A nanobody against bacterial DNA protection during starvation protein

Our target is the bacterial DNA protection during starvation protein: MATVSYPETARFLNEYLADLSVLYQKLRSFHWNVEGPVFFTLHAKTEEYYDEVAEEIDEVAERILMIGSRPVSTLKEYLERASLKEAPAKAYRAEEIVGHLVQDFSTLVEALHRGIAVAEKEGDPGTVDLLTGSLQRYEKELWMLKSFSA

Our starting binder is this nanobody: QVQLVESGGGVVQPGRSLRLSCAASGSISRLIAMGWYRQAPGKQRELVASISGSGGFTNYADSVKGRFTISRDNSKNTMYLQMNSLKPEDTAVYYCYAFYIFIDSDGKVIDGDYWGQGTQVTVSS

A model of the two together, with the target as the first chain:
């Protein structure tokens, strides 16, 4: 069966995959290094987040394959392509973790809007559907994070 | 820079309805979520209802579930709160809240939250 090529969509998805891969490790770092009065809440929440991000990484990588491209698959390339920045390895209090996550999730929301536009222009409704689901999830999580910090 | 303007507050008898509106205006931004908070005299501000920018998520405080409905008109950048079966306990100043993300002049994504000035809702006989 011939696979329809969506080159701009594939380029976006690989950039997004890199961002998710950096975020995944950041969430694990926050999970390990959280300290302070809300430790149990943030410890559990960061684990929930990185489990969800791991699932999303797999979905994105598989979508790249489905549209006929090769997913970026090395840590070096993830760091090179990602717009998200690593966080230093150190102890983190809840307020600092929340600040990082609000910034990173906001960056992903903006990226997802761009990616949806790219996929729409190339006529890839399967990718539009995938990215829209991610967008709605990050919107919800951003709202939860702002409510937690209020 | 975003400005939020509430309207629709007033004085009503128990069991009646009011519809609050919150119109958003200002610079280019992406809406993450909007919501209504309320604050009764001597109490902390509490979330009443919220709705996501894409419309995929709504949330309600337990005290208003089934009575209040939040909605948005994306074409007008306006959020509404339909408040039915009002009770004296709903008496409060109601504040519109919105959470946006922005792209600054360097292309960096930043976040911002905005509050309206509030509209009084009074439910009394």
């Amino acid at each position: 069966m011939a696979t329809v090529s969506y080159p701009e969509t594939a380029r976006f998805l690989n950039e997004y995959l890199a961002d998710l891969s950096v975020l995944y490790q950041k969430l694990r770092s926050f999970h390990w290094n959280v300290e302070g009065p809300v430790f149990f809440t943030l410890h559990a929440k960061t684990e929930e987040y990185y489990d969800e991000v791991a699932e999303e990484i797999d979905e994105v990588a598989e979508r790249i394959l489905m549209i006929g491209s090769r997913p970026v698959s090395t840590l070096k390339e993830y760091l090179e392509r990602a717009s998200l920045k690593e966080a230093p390895a150190k102890a983190y209090r809840a307020e600092e973790i929340v600040g990082h996550l609000v910034q990173d999730f906001s960056t992903l929301v903006e990226a997802l809007h761009r990616g949806i536009a790219v996929a729409e222009k190339e006529g890839d409704p399967g990718t539009v559907d995938l990215l829209t689901g991610s967008l709605q999830r990050y919107e919800k999580e951003l709202w939860m994070l702002k409510s937690f910090s209020a | 820079q975003v400005q939020l303007v509430e309207s629709g507050g007033g004085v009503v008898q128990p069991g009646r309805s009011l519809r609050l509106s919150c119109a958003a205006s200002g610079s280019i931004s992406r809406l993450i979520a909007m919501g209504w908070y309320r604050q009764a005299p001597g109490k902390q501000r509490e979330l009443v209802a919220s709705i996501s920018g894409s419309g995929g998520f709504t949330n309600y405080a337990d005290s208003v579930k089934g009575r209040f409905t939040i909605s948005r008109d994306n074409s007008k950048n306006t959020m509404y709160l339909q408040m039915n079966s009002l009770k004296p306990e709903d008496t409060a100043v109601y504040y519109c809240y919105a959470f946006y993300i922005f792209i600054d002049s360097d292309g960096k994504v930043i976040d911002g939250d905005y509050w309206g000035q509030g509209t009084q809702v009074t439910v009394s006989s």

The site is mostly helical, spanning target residues Val102 to His113 and Glu139 to Ala150. The binder, numbered sequentially rather than by an antibody scheme, surrounds target Trp143 with Ala33, Leu47, Ser50 and Phe57. Its Arg30 pairs with target Glu110, and its Asp111 and Asp113 with target Lys146.

All structures and binding changes here are computed predictions, not observations. Each variant is built on and compared with the best design so far, the parent.

1. The short version for R30G+S52M: likely worse binding. In the parent, CDR1's Arg30 forms a salt bridge with target Glu110 and a hydrogen bond to His113, while CDR2's Ser52 rests against target Glu139. Glycine can make neither bond, a plausible cost, but the variant cannot be placed reliably.

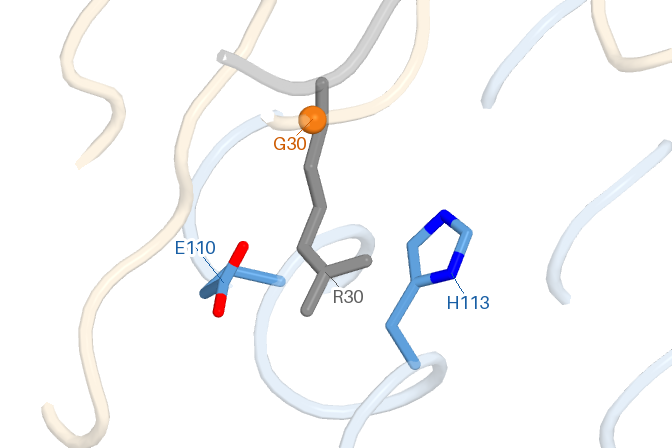
R30G overlaid on the parent's pose near target Glu110 and His113, with the old side chain gray, the new orange and target residues blue. Throughout, dashed lines are the polar contacts of just the one model drawn; the text counts only contacts that most of the models share.

2. In the S29F+D111V variant, predicted recognition of the target is poorer. Binder Ser29 has no lasting contact, whereas CDR3's Asp111 pairs with target Lys146. Valine removes that charge, but the pose is uncertain and either substitution could be responsible.

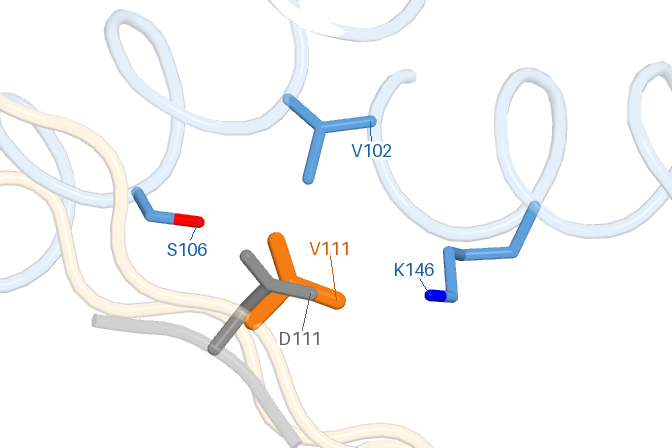
D111V overlaid on the parent's pose, with target Val102, Ser106 and Lys146.

3. For R30M+S54N, the computed strength of binding shrinks. Methionine keeps much of binder Arg30's length without its charge, and asparagine may disturb the hydrogen bonds from CDR2's Ser54 to target Glu139. Without a dependable pose, both explanations remain inferences.

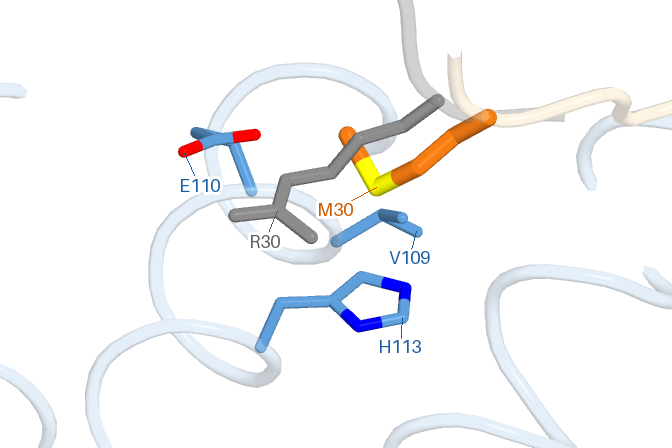
R30M beside target Val109, Glu110 and His113.

4. G53R+D111I presumably makes the binder inferior to the parent. CDR2's Gly53 only grazes target Glu139, and arginine adds considerable bulk there. Isoleucine cannot reproduce binder Asp111's salt bridge to target Lys146. No clear pose emerges to show which matters.

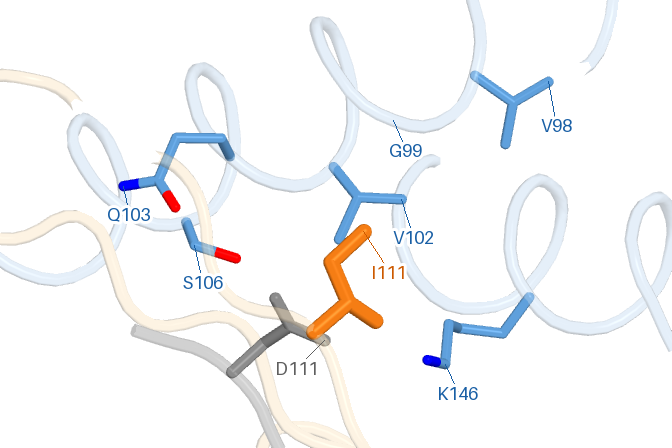
D111I overlaid on the parent's pose, near target Val102, Gln103, Ser106 and Lys146.

5. Should the binder carry I32R+I101R, its affinity is expected to fall. CDR1's Ile32 lies against target Val109, Glu139 and Leu142, and CDR3's Ile101 against target Ser106 and Val109. Long, charged side chains probably suit this partly greasy patch poorly, though their placement is unresolved.

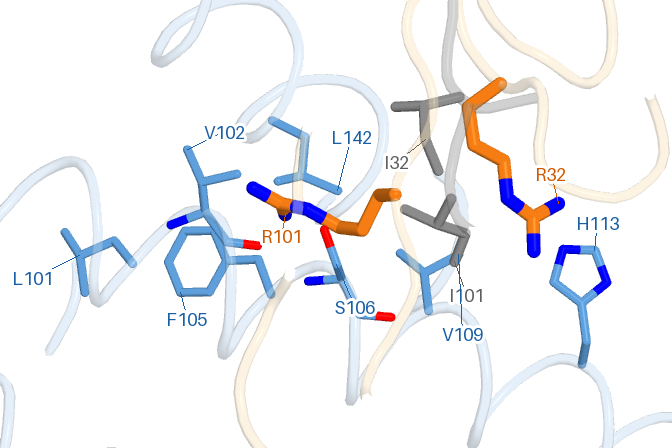
I32R+I101R overlaid on the parent's pose, near target Ser106, Val109 and Leu142.

6. For S52R+V109Q, the likely answer is worse binding. The binder's own Val109, in CDR3, nestles against target Ser106, Thr107 and Glu110, with a backbone hydrogen bond to Gln103. Glutamine may fit less neatly, and arginine may crowd binder Ser52's place beside target Glu139. The pose is uncertain, and the starting design remains the parent.

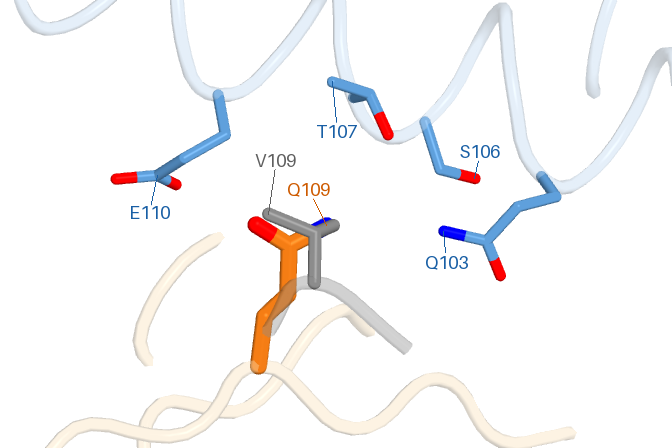
V109Q overlaid on the parent's pose, with target Gln103, Ser106, Thr107 and Glu110.

7. With G56L+T58I, modelled recognition is better. In CDR2, Leu56 brushes target Gln136 just as glycine does, and Ile58 gains a glancing contact with target Trp143, which hardly explains the gain. Elsewhere, binder Tyr37 gains a hydrogen bond to the target's Ser147 backbone, while binder Ser52 and Phe99 meet target Trp143 and Val102, respectively. Binder Leu47 leaves Trp143, and target Glu139 loses its packing with binder Ile32 and its backbone hydrogen bond with Ser54. The benefit may come from this resettling. Both substitutions carry forward.

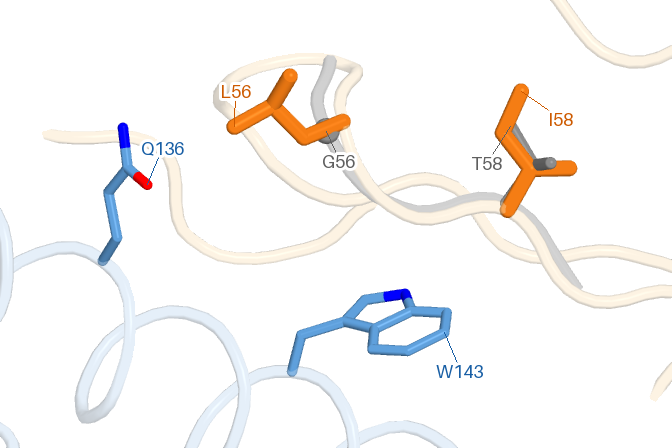
G56L+T58I near target Gln136 and Trp143, with the old binder overlaid on the new pose.

8. For I110G+D111N, predicted binding strength grows greatly. In this parent, Asp111 merely skims target Val102, Gln103 and Ser106, without its original salt bridge. Neutral Asn111 makes a hydrogen bond to Gln103, although binder Tyr37 loses its bond to target Ser147. Binder position 110 has no stable contact before or after, but glycine may let CDR3 settle more comfortably. We cannot divide the credit, and both substitutions join the parent.

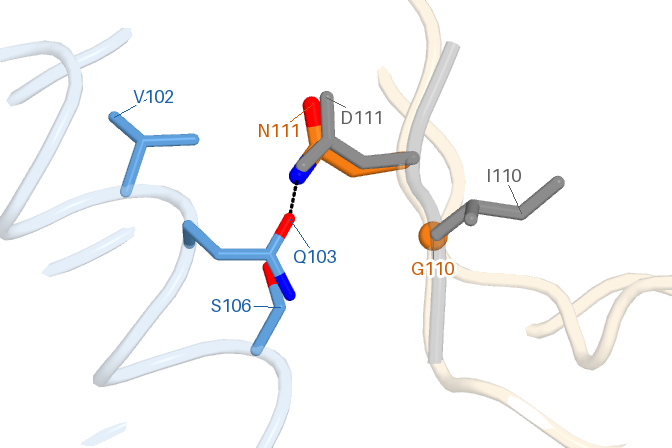
I110G+D111N beside target Val102, Gln103 and Ser106.

9. As a binder, I51L+V109H is presumably far inferior to the parent. Binder position 51 stays at the fringe of target Trp143. His109 still touches target Glu110 but gives up valine's packing against Ser106 and Thr107 and the backbone bond to Gln103. Binder Ile103 also loses Glu110, suggesting that the ring unsettles CDR3.

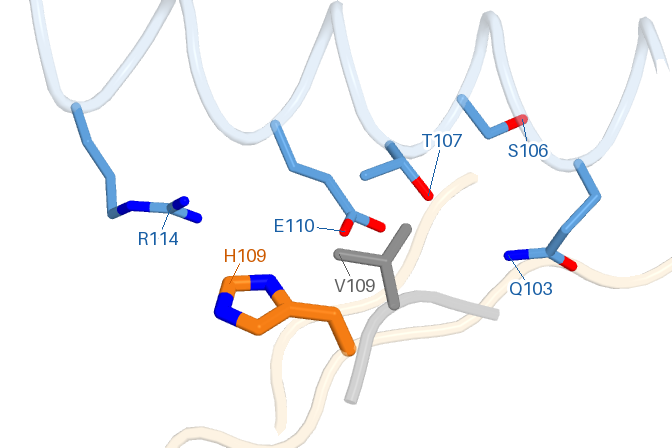
V109H with target Gln103, Ser106, Thr107 and Glu110.

10. Give the binder F99W+N111Y, and its predicted affinity falls sharply. In CDR3, Trp99 keeps phenylalanine's contact with target Lys146 but loses Val102, while Tyr111 leans on Val102 instead of bonding to target Gln103. The binder shifts, perhaps to accommodate the larger rings. Its Arg30 loses the hydrogen bond to target His113, and its Ala33 and Asn59 part from target Trp143 and Phe148, respectively.

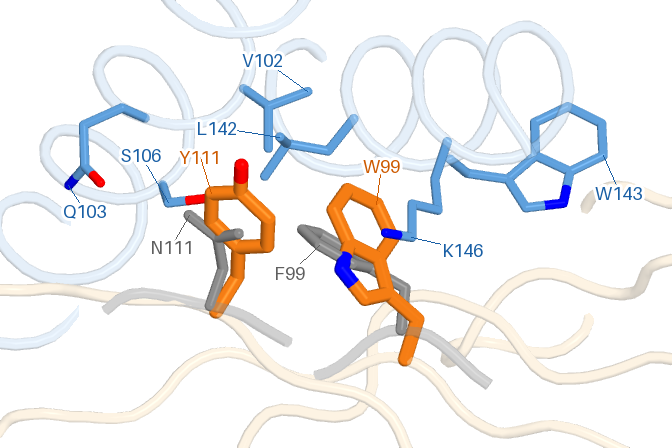
F99W+N111Y near target Val102, Gln103, Trp143 and Lys146.

11. In brief, I58N+V109F likely binds much worse. Binder position 58 still only grazes target Trp143. Phe109 retains valine's packing against target Ser106, Thr107 and Glu110, yet the backbone bond to Gln103 disappears. A bulky ring may push the loop out of bonding position, though I58N could contribute too.

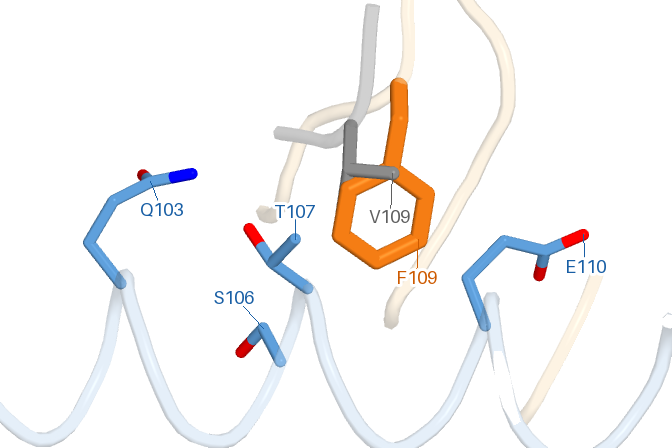
V109F with target Gln103, Ser106, Thr107 and Glu110.

12. In F99W+G110A, computed recognition is far poorer. Binder Trp99 keeps target Val102 and Lys146 and even adds Leu142, while Ala110, like glycine, makes no lasting contact. However, binder Asn111 loses its hydrogen bond to target Gln103. Either the larger ring or the less flexible backbone might distort CDR3.

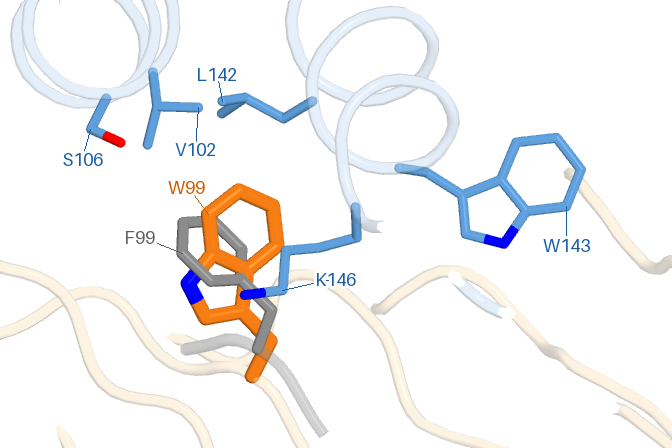
F99W near target Val102, Leu142 and Lys146.

13. For I51Y+F99M, modelled binding strength shrinks substantially. Binder position 51 remains marginal to target Trp143. Met99 holds on to target Lys146 but loses Val102, suggesting that a flexible chain spans these residues less well than phenylalanine does. Tyrosine could also disturb CDR2 from within.

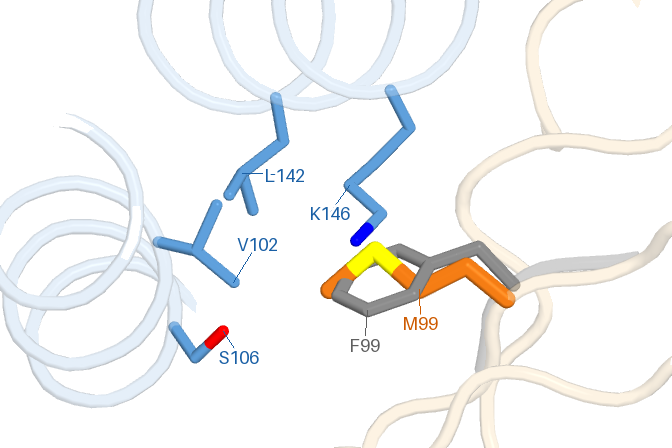
F99M with target Val102, Ser106, Leu142 and Lys146.

14. R30V+F57M presumably leaves the binder far behind the parent. CDR2's Met57 preserves phenylalanine's contacts with target Lys140 and Trp143. Short, uncharged Val30 loses arginine's hold on target Glu110 and His113, and binder Ile101 also slips from Glu110. The missing arginine is the likelier cause, though it is not tested alone.

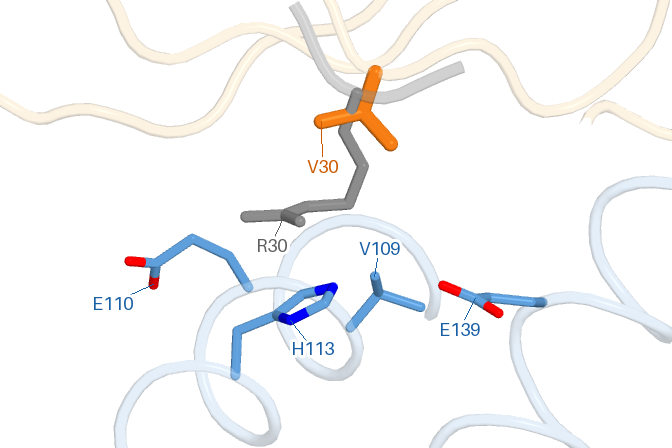
R30V near target Val109, Glu110 and His113.

15. Should the binder carry I101T+D113W, its expected affinity drops steeply. The parent's Ile101 covers target Ser106, Val109 and Glu110, and its Asp113 pairs with target Lys146. Threonine offers less nonpolar surface and tryptophan no charge, so both may hurt, but there is no trustworthy pose to check.

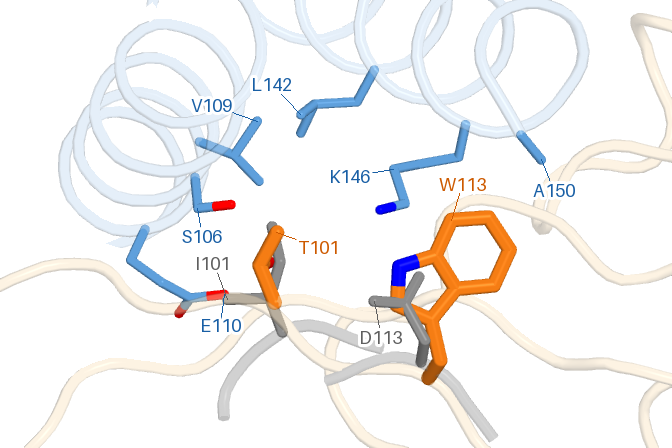
I101T+D113W overlaid on the parent's pose, near target Ser106, Val109, Glu110 and Lys146.

16. The short version for A33I+Y97D: likely much worse binding. Binder Ile33 keeps alanine's contact with target Trp143 and adds Lys146, while Asp97 turns tyrosine's faint touch on that lysine into a salt bridge. Meanwhile, binder Ser50 loses its hydrogen bond to target Ser147, and binder Asn59 leaves target Phe148. Those losses, or the cost of burying a charge, may outweigh the new contacts.

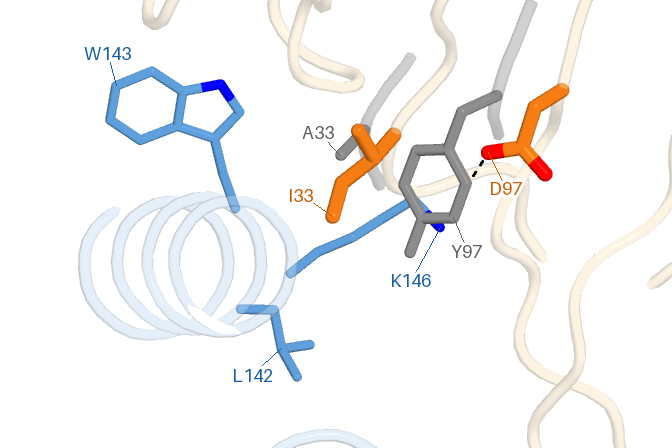
A33I+Y97D with target Leu142, Trp143 and Lys146.

The best design is variant 8, carrying G56L+T58I+I110G+D111N. It is predicted to bind far better than the start, with moderate confidence in its interface.

Here is its sequence: QVQLVESGGGVVQPGRSLRLSCAASGSISRLIAMGWYRQAPGKQRELVASISGSGLFINYADSVKGRFTISRDNSKNTMYLQMNSLKPEDTAVYYCYAFYIFIDSDGKVGNGDYWGQGTQVTVSS

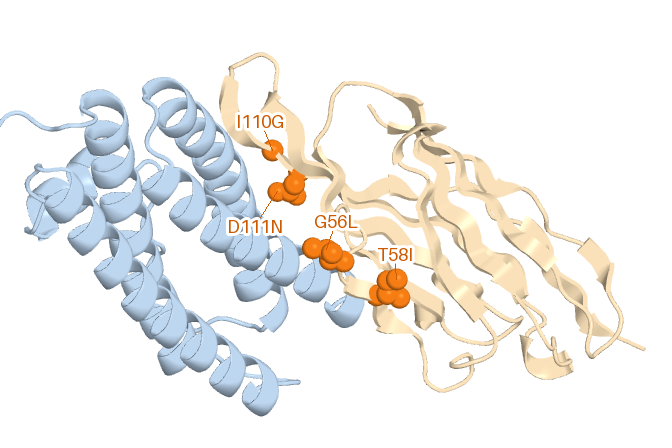
The final complex, with the target pale blue, the binder pale orange and side chains that differ from the start as orange spheres.

So what does this target want? Because substitutions come in pairs, preferences at single positions are inferences. The predictions favor complementary charges: binder Arg30 at target Glu110 and His113, and binder Asp113 at target Lys146. In CDR3, they favor nonpolar Phe99, Ile101, Ile103 and compact Val109 along the target helix from Val102 to Glu110, with flexible binder Gly110 beside an Asn111 that bonds to target Gln103.

Around target Trp143, Ser147 and Phe148, they favor the binder's small Ala33, aromatic Phe57 and polar Ser50 and Asn59, with Leu56 and Ile58 nearby. They argue against removing the charges at binder positions 30 and 113, putting arginines at 32 and 101, or placing tryptophan at 99 or rings at 109. They also warn against gaining a new contact at the price of an existing hydrogen bond to target Gln103.